A lone tryptophan sits in a loop of our target, the mitochondrial redox protein fmp46 from Sordariomycetes. It shares the binding site with a polar helix, several acidic side chains and a phenylalanine-bearing N-terminal tail. Our binder is a helical miniprotein of 76 residues. None of its versions has been made or assayed; structures and binding outcomes alike are computed.

Target sequence: MFRFNKGLDIVTVFHKASSPASVRVTNLVKQVSANAQAGATLDQASDHSVQTEPGREPFELNITEDPPTTDQVQTILGYVGSGGIAKVIKGARDEKDALKRFKESKENFLRPLTVDWNKGKAIAGDNESEILKILNAKKSD

Starting binder: SELKEAKREYKDDVKKLKPGSRKEVEKFFKRMEKAAREAEKKGPKDEREFRKLFYPSFIPLNRKMQEFIEEELAAQ

In silico complex, binder last:
């Protein structure tokens, strides 16, 4: 059976540059990405400063202000579950309503939103602990 | 391409499916093809940038298609 054999996992941050919360999330996820890359390099270089907090595996970071496609919204709604639907699409009561509202206006899609497409996890908003949790990352200094 | 490789890899499993189930697999491939065209329209500079645009759609769709095929074969 074909197993998709790819490079790194893909993490997308749906960003809104005018939002201070979105800027904070984007900066946090950039730091997680940088720490993960540094850990991968350390395996070759034996740097003691990284060894105390091993992070998640490296990933490709996609920061975008583009709206998601309808298929991507459907995927995100499945990842966040029923309790997160209203945090993804403004005013949505359930997944079907959320898709309808998104099709009516892409501005109903709320940012920031962080998605790990490979691990099937998504989190809306700017809560640092929740974002680190879905990224399998520990707090860094 | 990833679409061509997926079609080749699943070919034998798809042949075992009932015609209605095979039609559902074709719908998955059509959605993946549309995602690829949408990613290409954005003009990615190289393969890495293309994958950042395409894989957010392709990875979940391919997983759902694989699960559908496995469930349908198990039910037959």
């Amino acid at each position: 059976m074909f197993r998709f054999n790819k490079g790194l996992d893909i993490v997308t941050v749906f960003h809104k540059a005018s939002s201070p919360a979105s800027v904070r999330v984007t900066n946090l996820v950039k730091q997680v990405s940088a720490n993960a890359q540094a850990g991968a390099t350390l395996d070759q270089a034996s740097d003691h400063s990284v060894q105390t907090e091993p992070g998640r595996e490296p990933f490709e970071l996609n920061i975008t202000e583009d709206p998601p496609t309808t298929d991507q919204v459907q995927t995100i709604l499945g990842y966040v579950g029923s309790g997160g639907i209203a945090k993804v699409i403004k005013g949505a009561r359930d997944e079907k309503d959320a898709l309808k509202r998104f099709k009516e206006s892409k501005e109903n899609f709320l940012r920031p939103l962080t998605v790990d497409w490979n691990k099937g996890k998504a989190i809306a908003g700017d809560n640092e602990s929740e974002i680190l949790k879905i990224l399998n990352a520990k707090k860094s200094d | 391409s990833e679409l061509k490789e997926a079609k080749r890899e699943y070919k034998d499993d798809v042949k075992k499916l009932k015609p209605g189930s095979r039609k559902e697999v074709e719908k998955f491939f059509k959605r993946m093809e549309k995602a690829a065209r949408e990613a290409e329209k954005k003009g990615p500079k190289d393969e890495r940038e293309f994958r950042k645009l395409f894989y957010p759609s392709f990875i979940p769709l391919n997983r759902k298609m694989q699960e559908f095929i496995e469930e349908e074969l198990a039910a037959q």

At the outset, binder helix 3 lays P56 against that tryptophan, W117, while helix 2 supplies salt bridges and helix 1 touches the tail. Each round makes replacements in the parent sequence, the best binder so far.

Does L53E with S57N cost us anything in binding?

Prediction: Yes, a great deal. In helix 3, binder S57 hydrogen-bonds to target Q72, whereas asparagine only grazes target T69, D71 and Q72. Glutamate at 53 gives up leucine's faint touch on Q72. The lost hydrogen bond is a plausible cause, though the replacements are not separated.

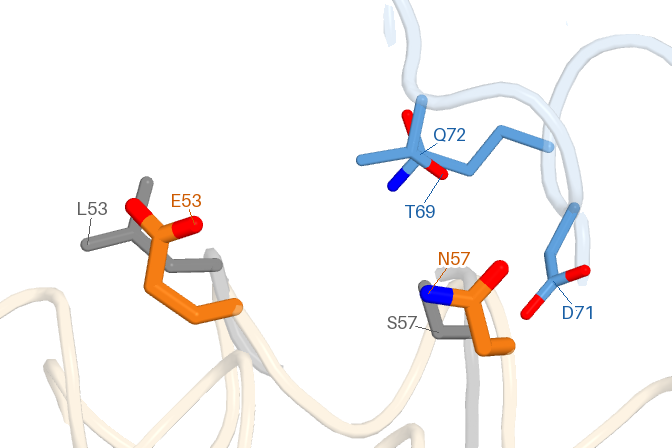
S57N and L53E beside target T69, D71 and Q72, with old side chains gray, new ones orange and target residues blue. In every panel, a dashed line is a polar contact in that particular model; the text counts only contacts that most of the models share.

What consequence do S57T and F58L have for binding?

Prediction: Binding becomes stronger. Threonine retains a hydroxyl and the hydrogen bond to target Q72, and leucine takes over the packing against target F4. Binder L3 and N62 now reach F4 too, so the smaller side chain may let that ring settle in. Both replacements enter the parent sequence.

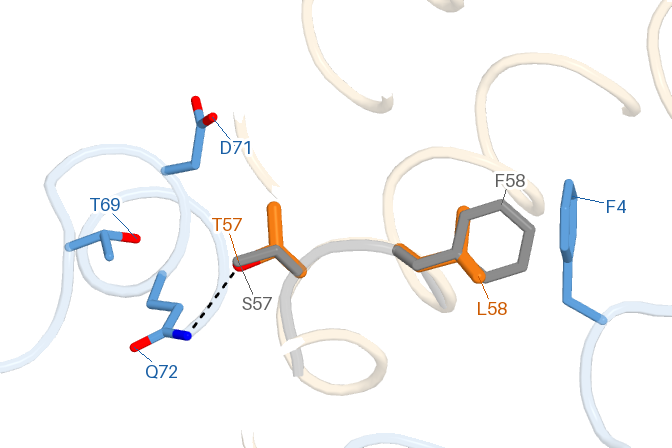
S57T and F58L with target F4, T69, D71 and Q72.

Is the L53H, P60L, N62I variant an improvement over the parent sequence?

Prediction: No, it's a long step backward. In the parent, binder L53 brushes target Q72, P60 rests on target T75, and binder N62 lies against target F4. The variant cannot be placed reliably on the target, leaving no new contacts to explain the loss.

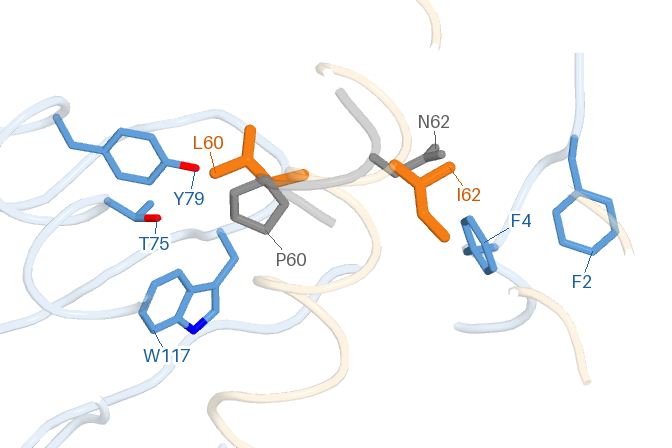
P60L and N62I, overlaid on the earlier pose, with target F2, F4, T75, Y79 and W117.

Do we pay anything in binding for K42T and N62D?

Prediction: Yes, binding is reduced. K42 in binder helix 2 forms a salt bridge with target D66, which the short, neutral threonine cannot replace. Aspartate at 62 lies against target F2 and F4, probably poor company for a charge. Either change could be responsible.

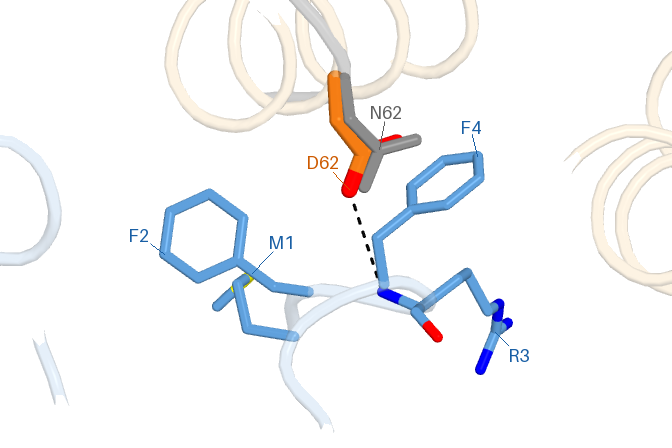
N62D with target M1, F2, R3 and F4.

What happens to binding with P56D and Q66N?

Prediction: It becomes much weaker, and no trustworthy complex emerges. Binder P56 ordinarily nestles against target I10 and W117, while Q66 touches target M1 and hydrogen-bonds to the backbone of F2. A carboxylate seems ill suited to proline's nonpolar surroundings.

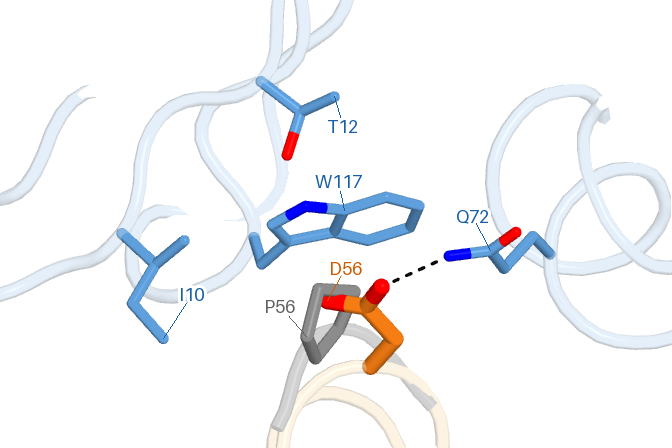
P56D among target I10, T12, Q72 and W117.

Do R31K, P56L and N62W together improve on the parent sequence?

Prediction: No, they are a large setback, with the binding mode uncertain. The parent uses these positions to pair with target D71, cover I10 and W117, and touch F4, respectively. Leucine is nonpolar, so if position 56 is to blame, proline's compact shape may matter as well as its greasiness.

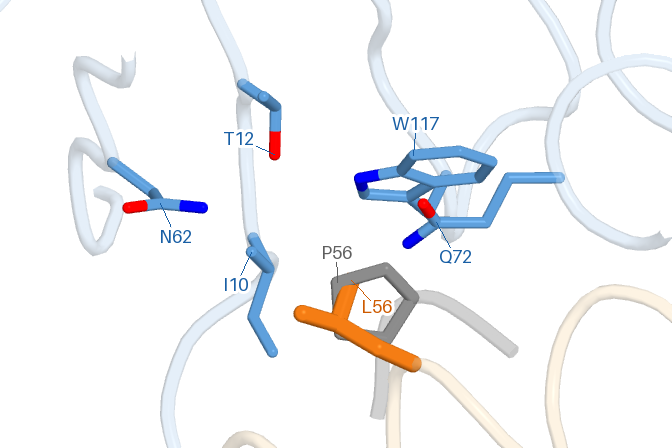
P56L among target I10, T12, N62, Q72 and W117.

Do E5R, E38Q and L53M cost us any binding?

Prediction: Yes, binding falls. Yet binder position 5 still leans on target F2, position 38 still has no lasting contact, and position 53 still skims target Q72. Binder M32 even gains contact with target F4. The contacts do not explain this result.

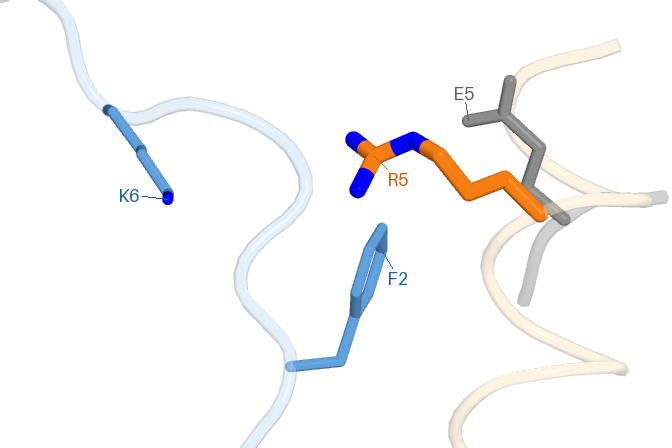
E5R beside target F2 and K6.

What effect do E2Q, R31Q and R48Q have on binding?

Prediction: Binding becomes weaker. Binder position 2 stays against target F4, but glutamines at 31 and 48 forfeit the salt bridges to target D71 and E60. Binder R51 pairs with E60 instead, apparently without making up the difference. These target acids seem to prefer positive partners.

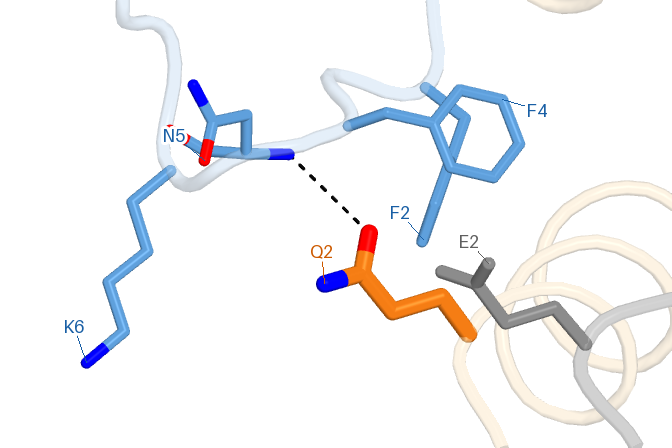
E2Q with target F2, F4, N5 and K6.

Is the E2I, E5R variant a better binder than the parent sequence?

Prediction: No, it's on par, and the parent stays. Isoleucine at 2 touches target F2 as well as F4, while arginine at 5 trades packing on F2 for a place near the positive target K6. Added packing and repulsion may cancel.

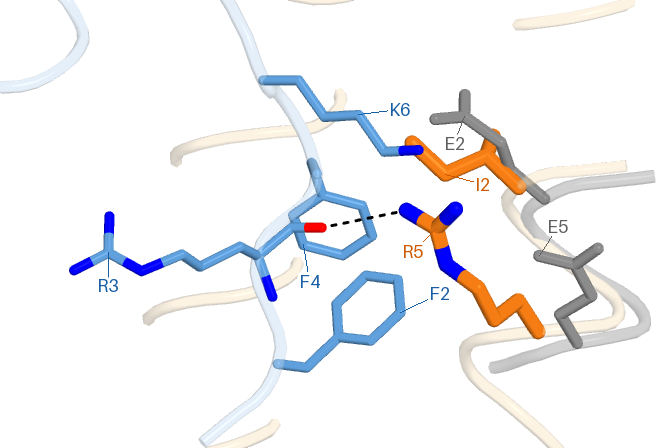
E2I and E5R with target F2, R3, F4 and K6.

Is there a price in binding for E2S, E5R and E9L?

Prediction: Yes, a steep one, and the variant finds no dependable placement. In the parent, helix 1 sets E2 against target F4, and E5 and E9 against target F2. Since E5R also appears in the previous, neutral round, suspicion falls on its companions or the combination.

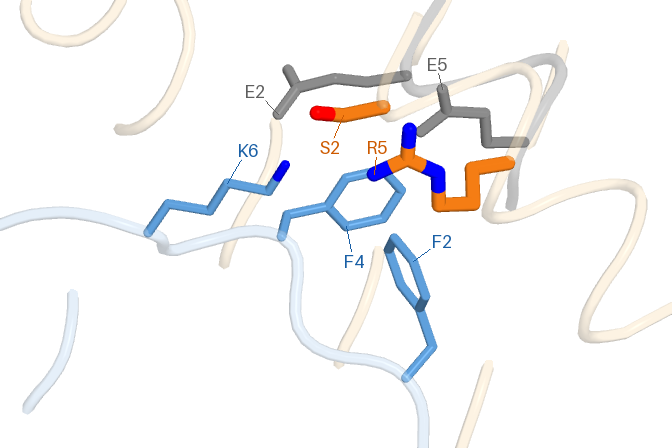
E2S and E5R with target F2, F4 and K6.

How does binding respond to E2D, E9Y and N62G?

Prediction: It strengthens. Aspartate at 2 leaves target F4 for a salt bridge with target K6, which binder E5 now joins. Tyrosine at 9 keeps the contact with target F2, adds packing on M1 and hydrogen-bonds to the M1 backbone. Glycine at 62 retains little contact with F4. Charge pairing and aromatic packing plausibly both help, and all three replacements carry forward.

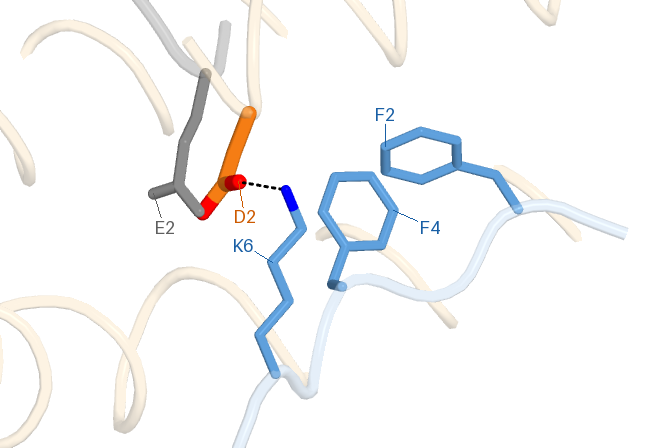
E2D with target F2, F4 and K6.

Does the A6Y, P56Y, T57L variant outdo the parent sequence?

Prediction: No, it falls far behind, with no credible bound arrangement. The parent fits A6 against target F2 and F4, and P56 against target I10 and W117, so tyrosines may crowd either spot. Leucine also lacks the hydroxyl that binder T57 can offer target Q72.

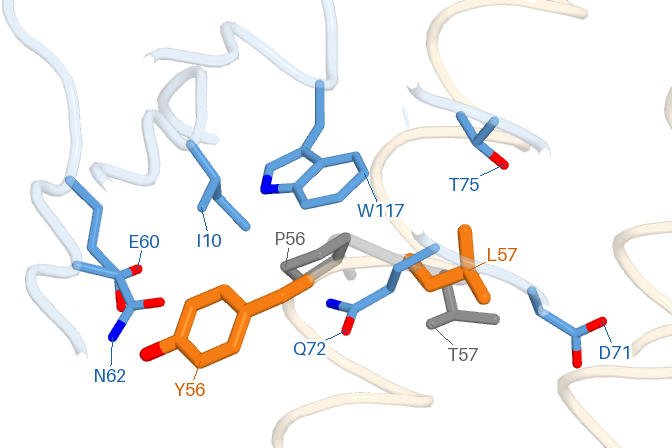
P56Y and T57L with target residues including I10, Q72, T75 and W117.

Do K52E and R63Y cost us anything at the interface?

Prediction: Yes, binding weakens. Binder position 52 still lies on target E60 and N62, but loses its hydrogen bond to the L61 backbone and now sets acid beside acid. Tyrosine at 63 touches target F4, abandoning arginine's hydrogen bonds to the backbone of target W117 and N118. Both changes look unfavorable.

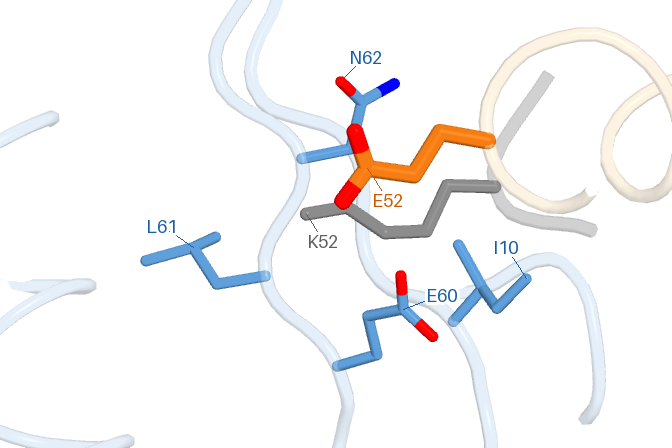
K52E with target I10, E60, L61 and N62.

What consequence do A6L, F54D and Q66G have for binding?

Prediction: Binding becomes stronger. Leucine at 6 meets target F2 and F4 as alanine does, perhaps filling the space more fully. Binder position 54 has no persistent contact before or after, and glycine at 66 nearly lets go of target M1. Elsewhere, binder R31 gains a hydrogen bond to target Q74, and P56 exchanges target I10 for Q72. No single replacement can be credited; all three join the parent sequence.

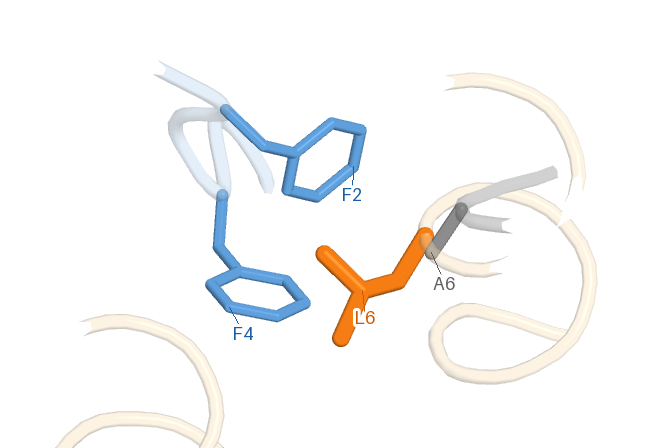
A6L with target F2 and F4.

Is the Y9Q, Y10F, L61M variant an advance on the parent sequence?

Prediction: No, it's a major step backward. Binder Y9 and Y10 press against the target's tail and hydrogen-bond to the backbone of M1 and F2, respectively. Glutamine only brushes the tail, and phenylalanine keeps no regular contact, suggesting that the hydroxyls help seat the rings. The salt bridges to target K6 also vanish, as does position 61's light touch on target D71.

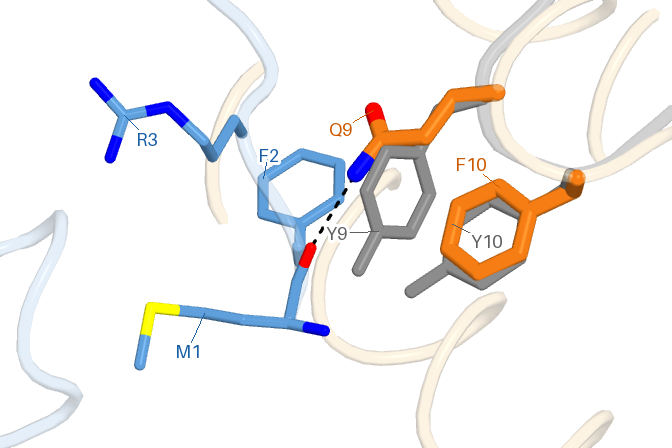
Y9Q and Y10F with target M1, F2 and R3, the old binder overlaid on the new pose.

Do we give up any binding with Y9R, K42A and E67Q?

Prediction: Yes, a lot, and the bound geometry is left in doubt. The replacements remove the tyrosine that holds target M1 and F2, the lysine that pairs with target D66, and a glutamate that scarcely reaches M1. The first two seem the likelier causes.

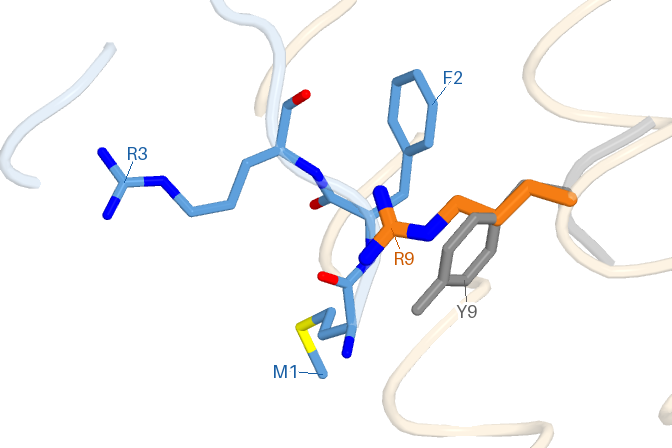
Y9R, overlaid on the earlier pose, with target M1, F2 and R3.

The best design overall comes from round 14 and carries E2D, A6L, E9Y, F54D, S57T, F58L, N62G and Q66G. It is predicted to bind far better than the start, through a confidently modelled interface.

Final binder: SDLKELKRYYKDDVKKLKPGSRKEVEKFFKRMEKAAREAEKKGPKDEREFRKLDYPTLIPLGRKMGEFIEEELAAQ

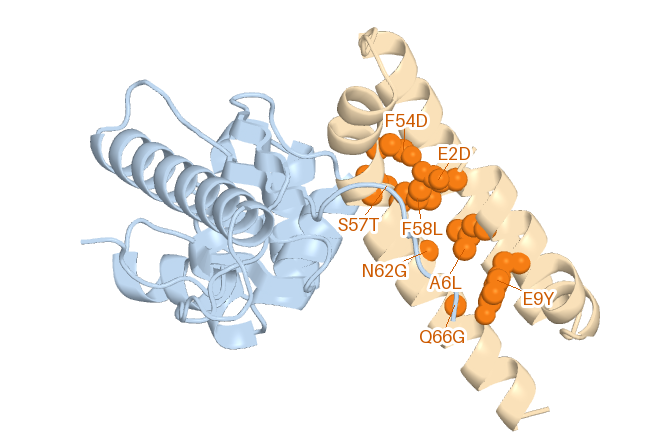
The final complex, with the target pale blue, the binder pale orange and side chains that differ from the start as orange spheres.

So what does this target want from a binder? At its tail, the predictions favor nonpolar cover for F2 and F4, supplied by binder leucines at 6 and 58, along with tyrosines at 9 and 10 that both pack and hydrogen-bond to backbone. Around W117, they favor keeping binder P56, with a small hydroxyl-bearing residue at 57 for target Q72. Binder Y55, I59 and P60 complete the packing, and R63 reaches the backbone of target N118.

The predictions also favor complementary charges: binder acids at 2 and 5 for target K6, R31 for target D71, K42 for target D66, and R48 and K52 for target E60. Since every round combines replacements, the cautions are inferences: avoid neutralizing or reversing those positive charges, putting bulk or charge at 56, dropping the hydroxyl at 57, or surrendering the tyrosines that hold the tail.